# Side-chain swaps in an antibody against a DUF3168 protein

The target is a DUF3168 domain-containing protein from Ligilactobacillus. Its site combines helical surfaces with an adjoining strand and loops.

Target sequence: MTPDQLIYDYLFELSLDAGYTTYDHLPLESENAPYPFVVIGAVQTIPTTTKNAVYGQITVNIDVWGNAESRFEVSKIMNDIFVQAMQPVRIQGYSIRLRIDRSDNQIIQDMSVPNTILNHGMLTLIFNIN

Starting antibody Fv: VH: QVQLQESGPGLVKPSETLSLTCTVSGFGGRIYSWHWVRQAPGKGLEWLGVIDLTESTDYNTPFTSRLTISVDTSKNQFSLKLSSVTAADTAVYYCARQNITYLAHWGQGTLVTVSS VL: EIVLTQSPDFQSVTPKEKVTITCRASQSIIYNLHWYQQKPDQSPKLLIKHATTLVSGIPSRFSGSGSGTDFTLTINSLEAEDAATYYCQQQDDQPVTFGQGTKLEIK

Predicted complex (target, then binder):
Amino acid sequence: MTPDQLIYDYLFELSLDAGYTTYDHLPLESENAPYPFVVIGAVQTIPTTTKNAVYGQITVNIDVWGNAESRFEVSKIMNDIFVQAMQPVRIQGYSIRLRIDRSDNQIIQDMSVPNTILNHGMLTLIFNIN
Amino acid sequence: QVQLQESGPGLVKPSETLSLTCTVSGFGGRIYSWHWVRQAPGKGLEWLGVIDLTESTDYNTPFTSRLTISVDTSKNQFSLKLSSVTAADTAVYYCARQNITYLAHWGQGTLVTVSS
Amino acid sequence: EIVLTQSPDFQSVTPKEKVTITCRASQSIIYNLHWYQQKPDQSPKLLIKHATTLVSGIPSRFSGSGSGTDFTLTINSLEAEDAATYYCQQQDDQPVTFGQGTKLEIK
């Protein structure tokens, strides 16, 4: 299993484990996704290869979507994922550690759906994997 | 839902090998590992070891010379072998599935008695 | 090895009472502390994960708190079915370890 796939699967499982509806894609309006929900985005690797080892920082973007009245719920979901991600873990031979100093979050209002205000939480999580 | 069930002989003679199998059924997640934990009568829980999806193992220090954990993915089973057993190895043996860093799903346990 | 020390070892409690069980780790484990309930002749059942997160399906009278080295399991308004042995467990570092257990009995 590649480190990229491992981090993706880990974060997907974290979100499901916290009890949240989780997608690997932004659901279409026709899918009637229930608010709130979490989207685990594409994984980016910044390699720092040394001495026959592939070490890297892996960046994952996570989006949390809530309806207009759910700003606090969106904030809670983002915090729950972040707190769990802060825990160093060893999974499948890899040590996974969040770069707290390089990770961030924000919530904005989204108006892309006509006559609807959505709360959009954006997490950027950066991990060291070795 | 994920279910685990231990099976194996309930009686093992001293100096022989204790051998147990855990059969897994139900839908699993994306990241998981398989643990063996035991509990001597009237005592607390004791972790024995783990095997992950890559078949990499890690064993509790007292057991490193005696314990083997293996997996057969074609049968959805993982196994424990503990060699050179003594009466001190009498316990209820549990298999468990790790989600993230906690043991989310447990088998019902099987008592193994080490006696002549 | 990270040692988890629970307190008390045993407590006799009255229904409707608030019960507090503590778990102290020999070194910081941040939030990587989980609580299990084990009734007689049953396997352990996960109650609280990551120190404070209540597992789905567990009654809201159970709660967890703490971080670092000092952790607490609280049962608000104890019910008779809560008579059991409670264990804390860490997996911040191997080997995986459990506390020695806290047995609750109903008066």
């Amino acid at each position: 299993m590649t480190p990229d796939q491992l981090i993706y699967d880990y974060l997907f499982e974290l979100s499901l484990d916290a009890g949240y509806t989780t997608y690997d894609h932004l659901p279409l309006e026709s899918e009637n996704a229930p608010y709130p929900f979490v989207v685990i985005g594409a994984v980016q690797t910044i390699p720092t290869t040394t001495k026959n080892a592939v070490y890297g920082q892996i960046t994952v973007n996570i989006d949390v979507w809530g309806n207009a009245e759910s700003r606090f719920e969106v904030s809670k979901i983002m915090n729950d994922i972040f707190v769990q991600a802060m825990q160093p873990v060893r999974i499948q031979g890899y040590s996974i550690r969040l770069r707290i100093d390089r990770s961030d979050n924000q919530i904005i209002q989204d108006m892309s759906v006509p006559n609807t205000i959505l709360n959009h939480g954006m997490l950027t999580l950066i991990f060291n994997i070795n | 839902q994920v279910q685990l069930q231990e099976s194996g002989p309930g009686l093992v003679k001293p100096s022989e090998t204790l051998s147990l199998t855990c059969t897994v059924s139900g839908f699993g997640g994306r990241i998981y590992s398989w643990h063996w934990v035991r509990q001597a009568p009237g005592k607390g829980l004791e972790w024995l070891g783990v095997i992950d999806l890559t078949e990499s193992t890690d064993y509790n220090t007292p057991f490193t010379s005696r314990l083997t954990i293996s997996v057969d993915t074609s049968k959805n089973q993982f196994s424990l072998k503990l060699s050179s057993v003594t009466a001190a190895d009498t316990a209820v043996y549990y298999c468990a599935r790790q989600n993230i860093t906690y043991l989310a799903h447990w088998g019902q346990g099987t008592l193994v008695t080490v006696s002549s | 090895e990270i040692v988890l020390t629970q307190s008390p070892d045993f407590q006799s409690v009255t229904p409707k009472e608030k019960v507090t069980i503590t778990c102290r780790a020999s070194q910081s484990i941040i939030y990587n502390l989980h609580w299990y309930q084990q009734k007689p002749d049953q396997s352990p059942k996960l109650l609280i994960k990551h120190a404070t997160t209540l597992v789905s399906g567990i009654p809201s009278r159970f709660s967890g708190s703490g971080s670092g080295t000092d952790f607490t399991l609280t049962i608000n308004s104890l019910e008779a079915e809560d008579a059991a042995t409670y264990y804390c467990q860490q997996q911040d570092d191997q080997p995986v370890t459990f506390g020695q257990g806290t047995k609750l009995e109903i008066k």

H: and L: mark the binder's heavy and light chains, and target residues have no prefix. Numbering runs sequentially along each chain. The site's helices include Asp9, Tyr10, Glu13, Leu14, Asp17, Val83, Gln84 and Met86, while Gln87 to Gly93 runs through loop and strand.

All structures and binding effects here are computed, and none has been tested by experiment. Each round is compared with the baseline, the best design up to that point.

## Round 1

H:Asp52 rests against Gln92, and H:Ile100 against Tyr10, Glu13 and Leu14. Is a variant with H:Asp52 to Gln and H:Ile100 to Val expected to keep, gain or lose binding?

Result: Likely to lose a great deal, so the baseline stays. The variant cannot be placed reliably on the target, so contacts offer no explanation, and neither swap can be blamed alone.

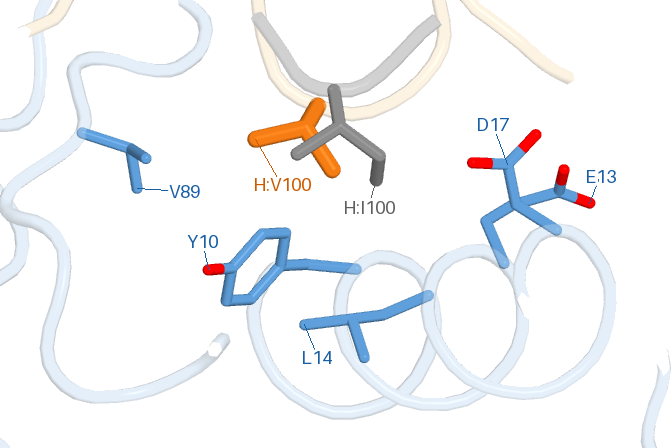
H:Ile100 to Val, with the old side chain gray, the new one orange, and target residues Tyr10, Glu13, Leu14, Asp17 and Val89 blue. Each close-up shows one of several predicted models, with close polar atoms joined by dashes; the description keeps to bonds found in a majority of the models.

## Round 2

L:Asp92, in CDR-L3, only grazes Pro88. Should L:Asp92 to Tyr go forward into affinity maturation?

Result: Yes; it is predicted to boost binding and joins the baseline. The tyrosine lies against Pro88, whose nonpolar ring probably suits an aromatic face better than a carboxylate. Elsewhere, H:Asp52 and L:Asn32 gain hydrogen bonds to Gln92 and Gln87 respectively, though some packing is lost.

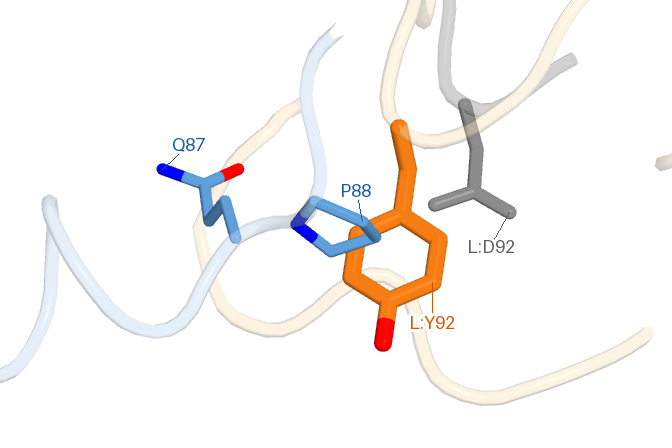
L:Asp92 to Tyr, beside Gln87 and Pro88.

## Round 3

In this baseline, H:Leu53 brushes Gln92 and L:Ile30 leans on Met86. Is there any binding benefit from H:Leu53 to Ser with L:Ile30 to Phe?

Result: No predicted benefit or harm, and neither swap is kept. The serine hydrogen-bonds to Gln92 and the phenylalanine meets Pro88, but H:Asp52 loses its bond to the Gln92 backbone. Gains and losses may cancel.

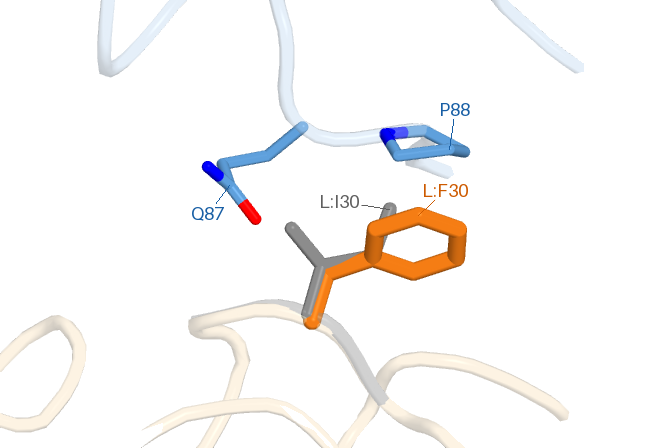
L:Ile30 to Phe near Gln87 and Pro88, with the old binder overlaid on the new pose.

## Round 4

L:Asn32 sits against Gln87 and hydrogen-bonds to it through both backbone and side chain. Would L:Asn32 to Ile be a gain or a loss for binding?

Result: A predicted loss, so asparagine stays. Isoleucine touches Gln87 and Pro88, but the hydrogen bonds disappear. Nonpolar contact seems a poor substitute for pairing with the glutamine's amide.

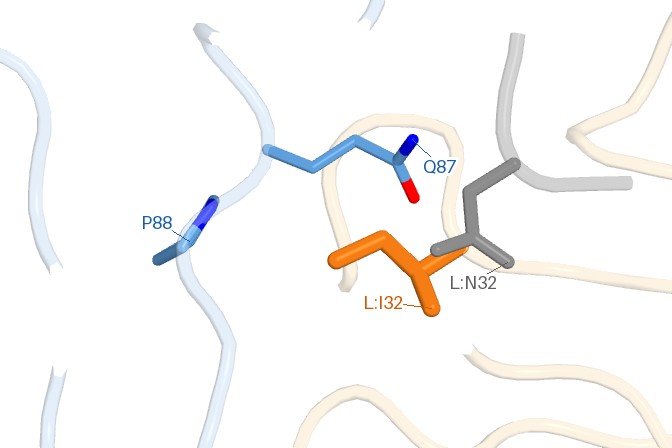
L:Asn32 to Ile, beside Gln87 and Pro88.

## Round 5

H:Arg30 forms a salt bridge with Asp9, touches Phe12 and bonds through its backbone to Glu13. L:Tyr31 contacts Val83. What happens to binding with H:Arg30 to Ser and L:Tyr31 to Ile?

Result: It is predicted to go up, and both swaps enter the baseline. The serine's backbone bonds to Gln92, while L:Ile31 fits against Val83, Gln84 and Gln87. H:Ile31 and H:Ile100 also gain contact with Tyr10. Smaller side chains may let the loops settle closer, outweighing the lost salt bridge, but the credit cannot be divided between the swaps.

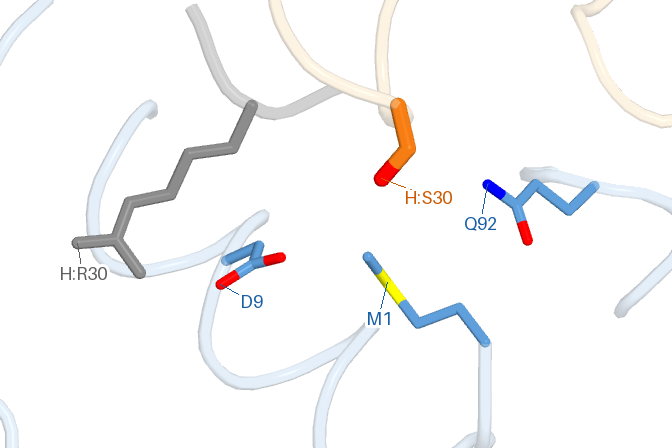
H:Arg30 to Ser near Met1, Asp9 and Gln92, with the old binder overlaid on the new pose.

## Round 6

The framework residue L:Lys49 makes a salt bridge with Asp17 and a hydrogen bond to its backbone. Is L:Lys49 to Arg expected to keep, gain or lose binding?

Result: Likely to lose binding, so lysine remains. Arginine makes the same bonds, but H:Ile100 and H:Tyr102 no longer press against Asp17. Its broader charged tip may crowd these neighbours.

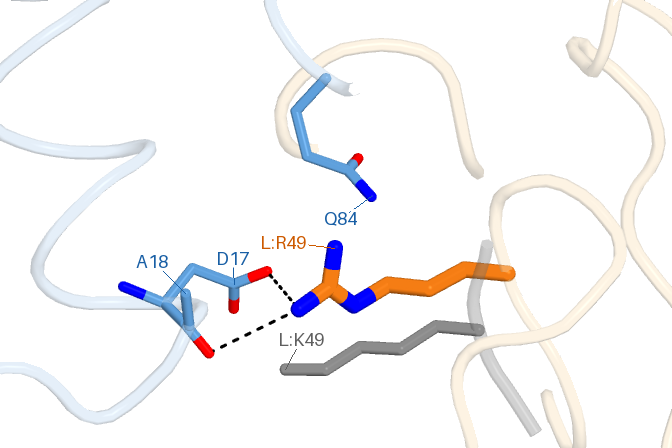
L:Lys49 to Arg, with Asp17, Ala18 and Gln84.

## Round 7

H:Ile100, in CDR-H3, now lies along Tyr10, Glu13, Leu14 and Asp17. Does H:Ile100 to Tyr belong in affinity maturation?

Result: No; it is predicted to undermine binding severely and is dropped. Tyrosine still touches Tyr10 but gives up the rest of that helix for Gln84, bonding to its backbone. The ring is probably too large for the space isoleucine fills.

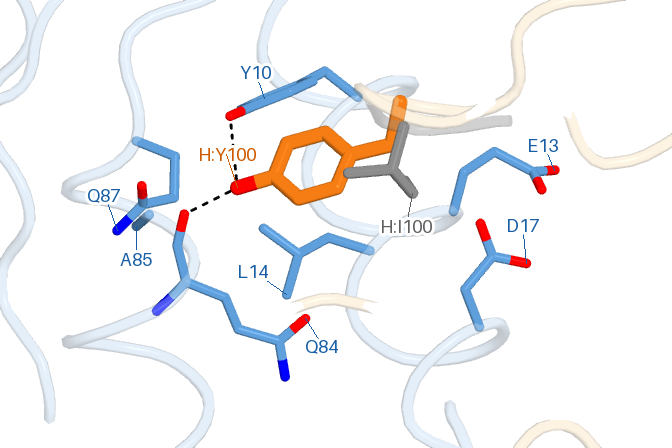
H:Ile100 to Tyr, among Tyr10, Glu13, Leu14, Asp17 and Gln84.

## Round 8

L:Tyr92 rests on Pro88. Does L:Tyr92 to Ile bring any binding benefit?

Result: None. It is a predicted liability, and tyrosine stays. Isoleucine also reaches Pro88, but light-chain contacts with Gln84 and Met86 go, as does the L:Asn32 hydrogen bond to Gln87. A flat ring may cover the proline and seat the nearby loops better than a branched chain does.

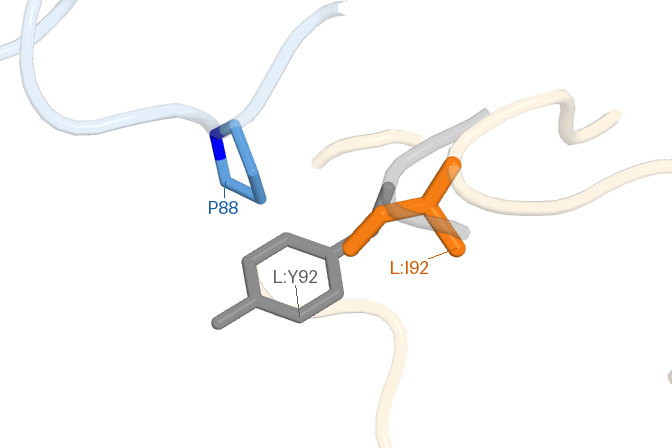
L:Tyr92 to Ile, next to Pro88.

## Round 9

H:Tyr102, in CDR-H3, lies against Asp17 and hydrogen-bonds to it. Would H:Tyr102 to Ile be a gain or a loss?

Result: A large predicted loss, leaving the baseline unchanged. Isoleucine hardly reaches Asp17, and both H:Ile100 and L:Ile31 lose contacts. Tyrosine's length and its hydroxyl, a good donor for a carboxylate, probably both matter.

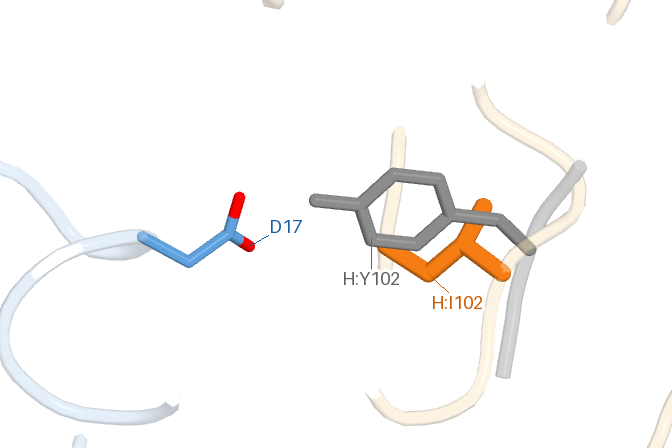
H:Tyr102 to Ile, with Asp17.

## Round 10

L:Gln94, in CDR-L3, has no lasting contact with the target. What happens to binding with L:Gln94 to Phe?

Result: It is expected to stay put, and the swap is not adopted. Phenylalanine lies against Arg90, which also gains a salt bridge with H:Asp58. The contacts do not explain why these additions bring no clear advantage.

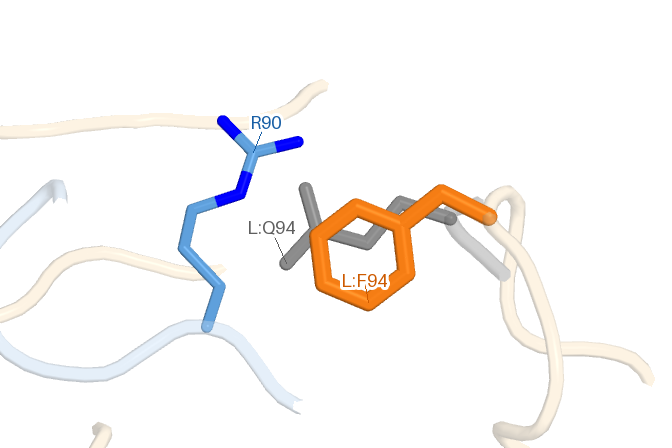
L:Gln94 to Phe, beside Arg90.

## Round 11

H:Ile100 still spans Tyr10, Glu13, Leu14 and Asp17. Should we expect H:Ile100 to Leu to keep, gain or lose binding?

Result: A gain is predicted, and leucine enters the baseline. It touches the same residues, so the contacts alone give no reason. Leucine has the same size but branches farther from the backbone, which may fit this helical face more snugly.

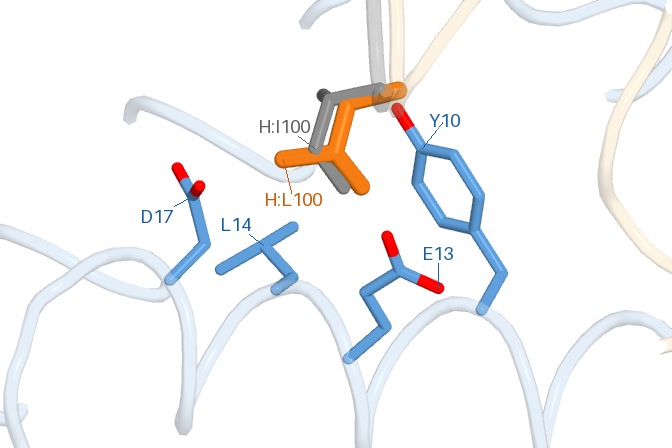
H:Ile100 to Leu, against Tyr10, Glu13, Leu14 and Asp17.

## Round 12

L:Gln91, in CDR-L3, makes only glancing contact with Pro88. Should L:Gln91 to Asn be taken into affinity maturation?

Result: Yes; modelled binding improves, and the swap is carried forward. Asparagine likewise only skims Pro88, so the contacts leave the gain unexplained. The shorter amide might sit more comfortably within the antibody itself.

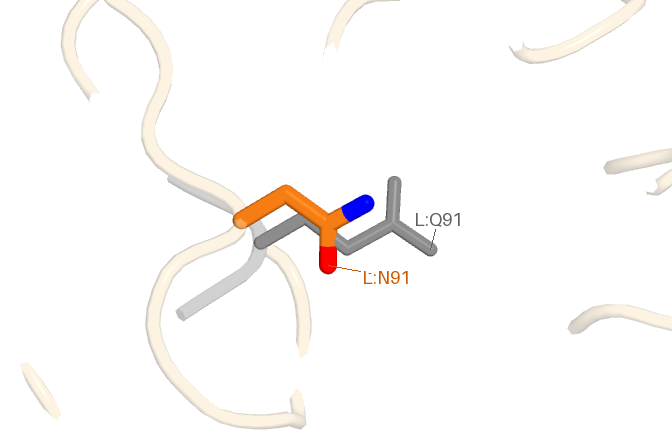
L:Gln91 to Asn, with no target residue near enough to be drawn.

## Round 13

L:Ile31 contacts Val83 and Gln84, while L:His50 touches and hydrogen-bonds to Gln84. Is there any benefit from L:Ile31 to Met with L:His50 to Glu?

Result: None. The pair is a serious predicted liability and is set aside. Methionine leaves Val83 and Gln84 and merely brushes Gln87, while glutamate touches Gln84 without the hydrogen bond. Packing around Asp17 also thins, perhaps because the two acids repel. Either swap, or both, could be responsible.

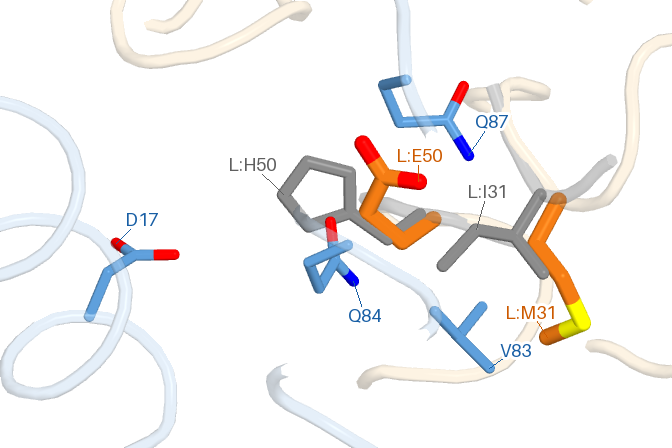
L:His50 to Glu and L:Ile31 to Met, with Asp17, Val83, Gln84 and Gln87.

## Round 14

H:Leu100 nestles against Tyr10, Glu13, Leu14 and Asp17. Would H:Leu100 to Asn mean a gain or a loss for binding?

Result: A large computed loss, so leucine stays. Asparagine hydrogen-bonds to Tyr10 and the Gln84 backbone, but its packing shifts to Gln84 and Gln87. Since its shape resembles leucine's, polarity is the likely problem: the new bonds seem not to repay the lost nonpolar contact.

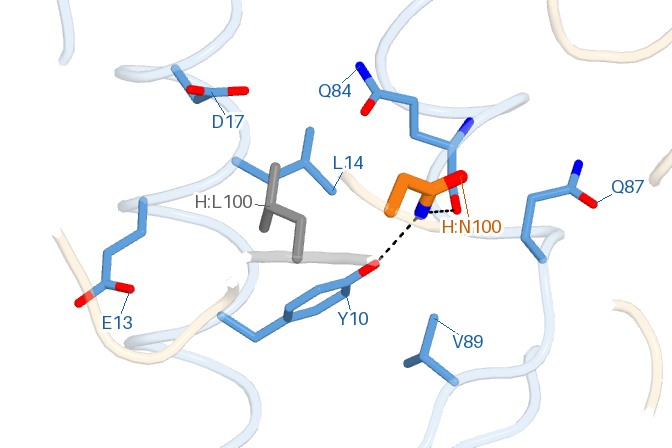
H:Leu100 to Asn, among Tyr10, Glu13, Leu14, Asp17, Gln84 and Gln87.

## Round 15

H:Asp52, in CDR-H2, touches Gln92 and hydrogen-bonds to the backbone of Gln92 and Gly93. What happens to binding in the H:Asp52 to Glu variant?

Result: It is predicted to go down, and aspartate is retained. Glutamate keeps those bonds and reaches Ile91, but hydrogen bonds from H:Ser30 to Asp9 and from H:Tyr32 to Glu13 vanish. Holding the same backbone with a longer side chain may displace CDR-H1.

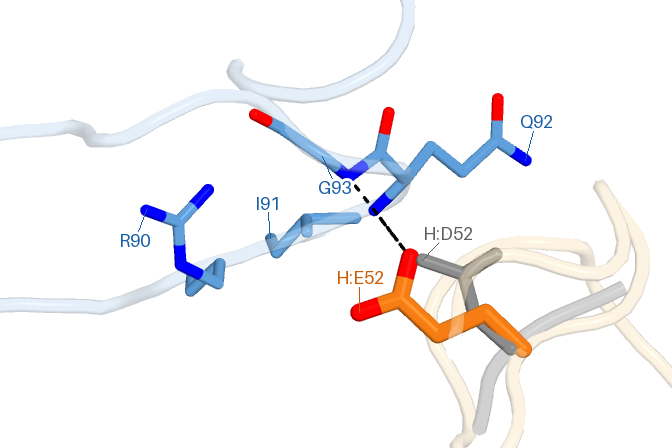
H:Asp52 to Glu, beside Arg90, Ile91, Gln92 and Gly93.

## Round 16

H:Leu100 covers the helical face from Tyr10 to Asp17, and L:Ile31 meets Val83 and Gln84. With H:Leu100 to Tyr and L:Ile31 to Asn, is the antibody expected to keep, gain or lose binding?

Result: It is expected to lose heavily, and neither swap is kept. No trustworthy structure emerges from which to read contacts. Round 7 makes the tyrosine a suspect, but the asparagine's share is unknown.

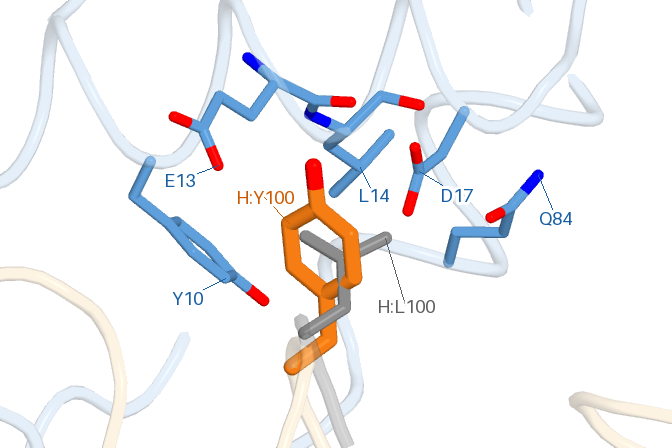
H:Leu100 to Tyr, with Tyr10, Glu13, Leu14, Asp17 and Gln84.

## Round 17

H:Asp52 still holds the backbone of Gln92 and Gly93. Should H:Asp52 to Tyr go into affinity maturation?

Result: Optional; predicted binding is about the same, and the baseline stands. Tyrosine trades those hydrogen bonds for contact along Arg90, Gln92 and Gly93, while H:Thr54 picks up a bond to the Gln92 backbone. This may be an even exchange that, unlike glutamate, spares the CDR-H1 bonds.

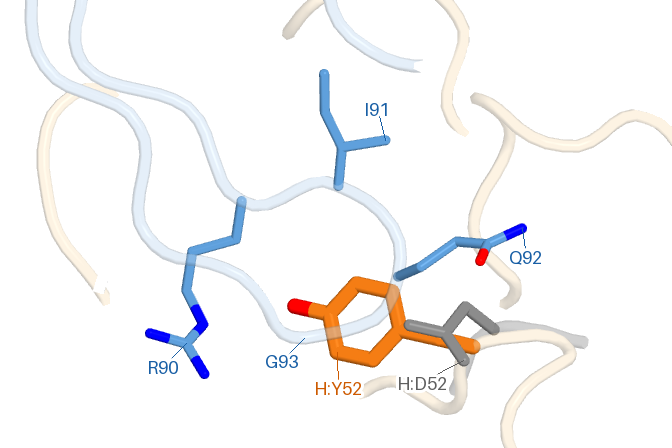
H:Asp52 to Tyr, beside Arg90, Ile91, Gln92 and Gly93.

## Which design ranks highest?

The baseline from round 12 is the best overall, with predicted binding far better than the start's. It carries H:Arg30 to Ser, H:Ile100 to Leu, L:Tyr31 to Ile, L:Gln91 to Asn and L:Asp92 to Tyr.

Final sequence: VH: QVQLQESGPGLVKPSETLSLTCTVSGFGGSIYSWHWVRQAPGKGLEWLGVIDLTESTDYNTPFTSRLTISVDTSKNQFSLKLSSVTAADTAVYYCARQNLTYLAHWGQGTLVTVSS VL: EIVLTQSPDFQSVTPKEKVTITCRASQSIIINLHWYQQKPDQSPKLLIKHATTLVSGIPSRFSGSGSGTDFTLTINSLEAEDAATYYCQQNYDQPVTFGQGTKLEIK

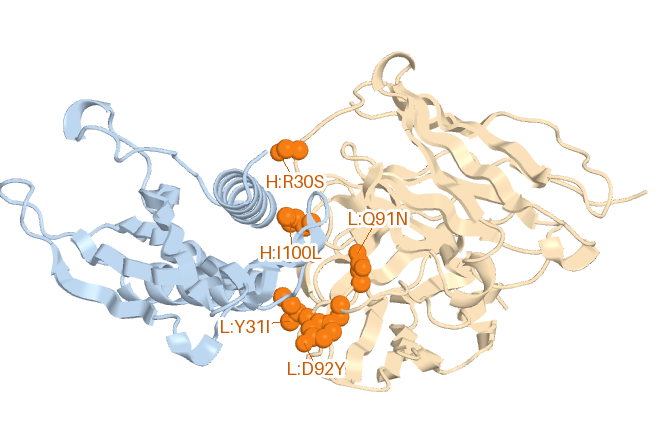
The whole final complex, with the target pale blue, the binder pale orange and side chains that differ from the start as orange spheres.

## What does this target want from a binder?

The predictions favor close cover of the helix from Tyr10 to Asp17. H:100 does best with a medium-sized nonpolar side chain, leucine ahead of isoleucine, while bulky tyrosine and polar asparagine fare far worse. Asp17 is best served by tyrosine at H:102 and lysine at L:49.

Around Gln87 and Pro88, they favor a hydrogen-bonding asparagine at L:32, an aromatic ring at L:92 and, for unclear reasons, asparagine at L:91. H:Ser30 near Asp9, L:Ile31 on Val83 and L:His50 on Gln84 are supported only by paired swaps. At Gln92 and Gly93, H:52 can be aspartate or tyrosine, but glutamate is disfavored.

The modelled outcomes argue against replacing the polar partners of Asp17 or Gln87 with purely nonpolar side chains, and against assuming that a swap is safe because it keeps the charge. They favor refining the fit at the core over adding contacts at the edge, such as with Arg90.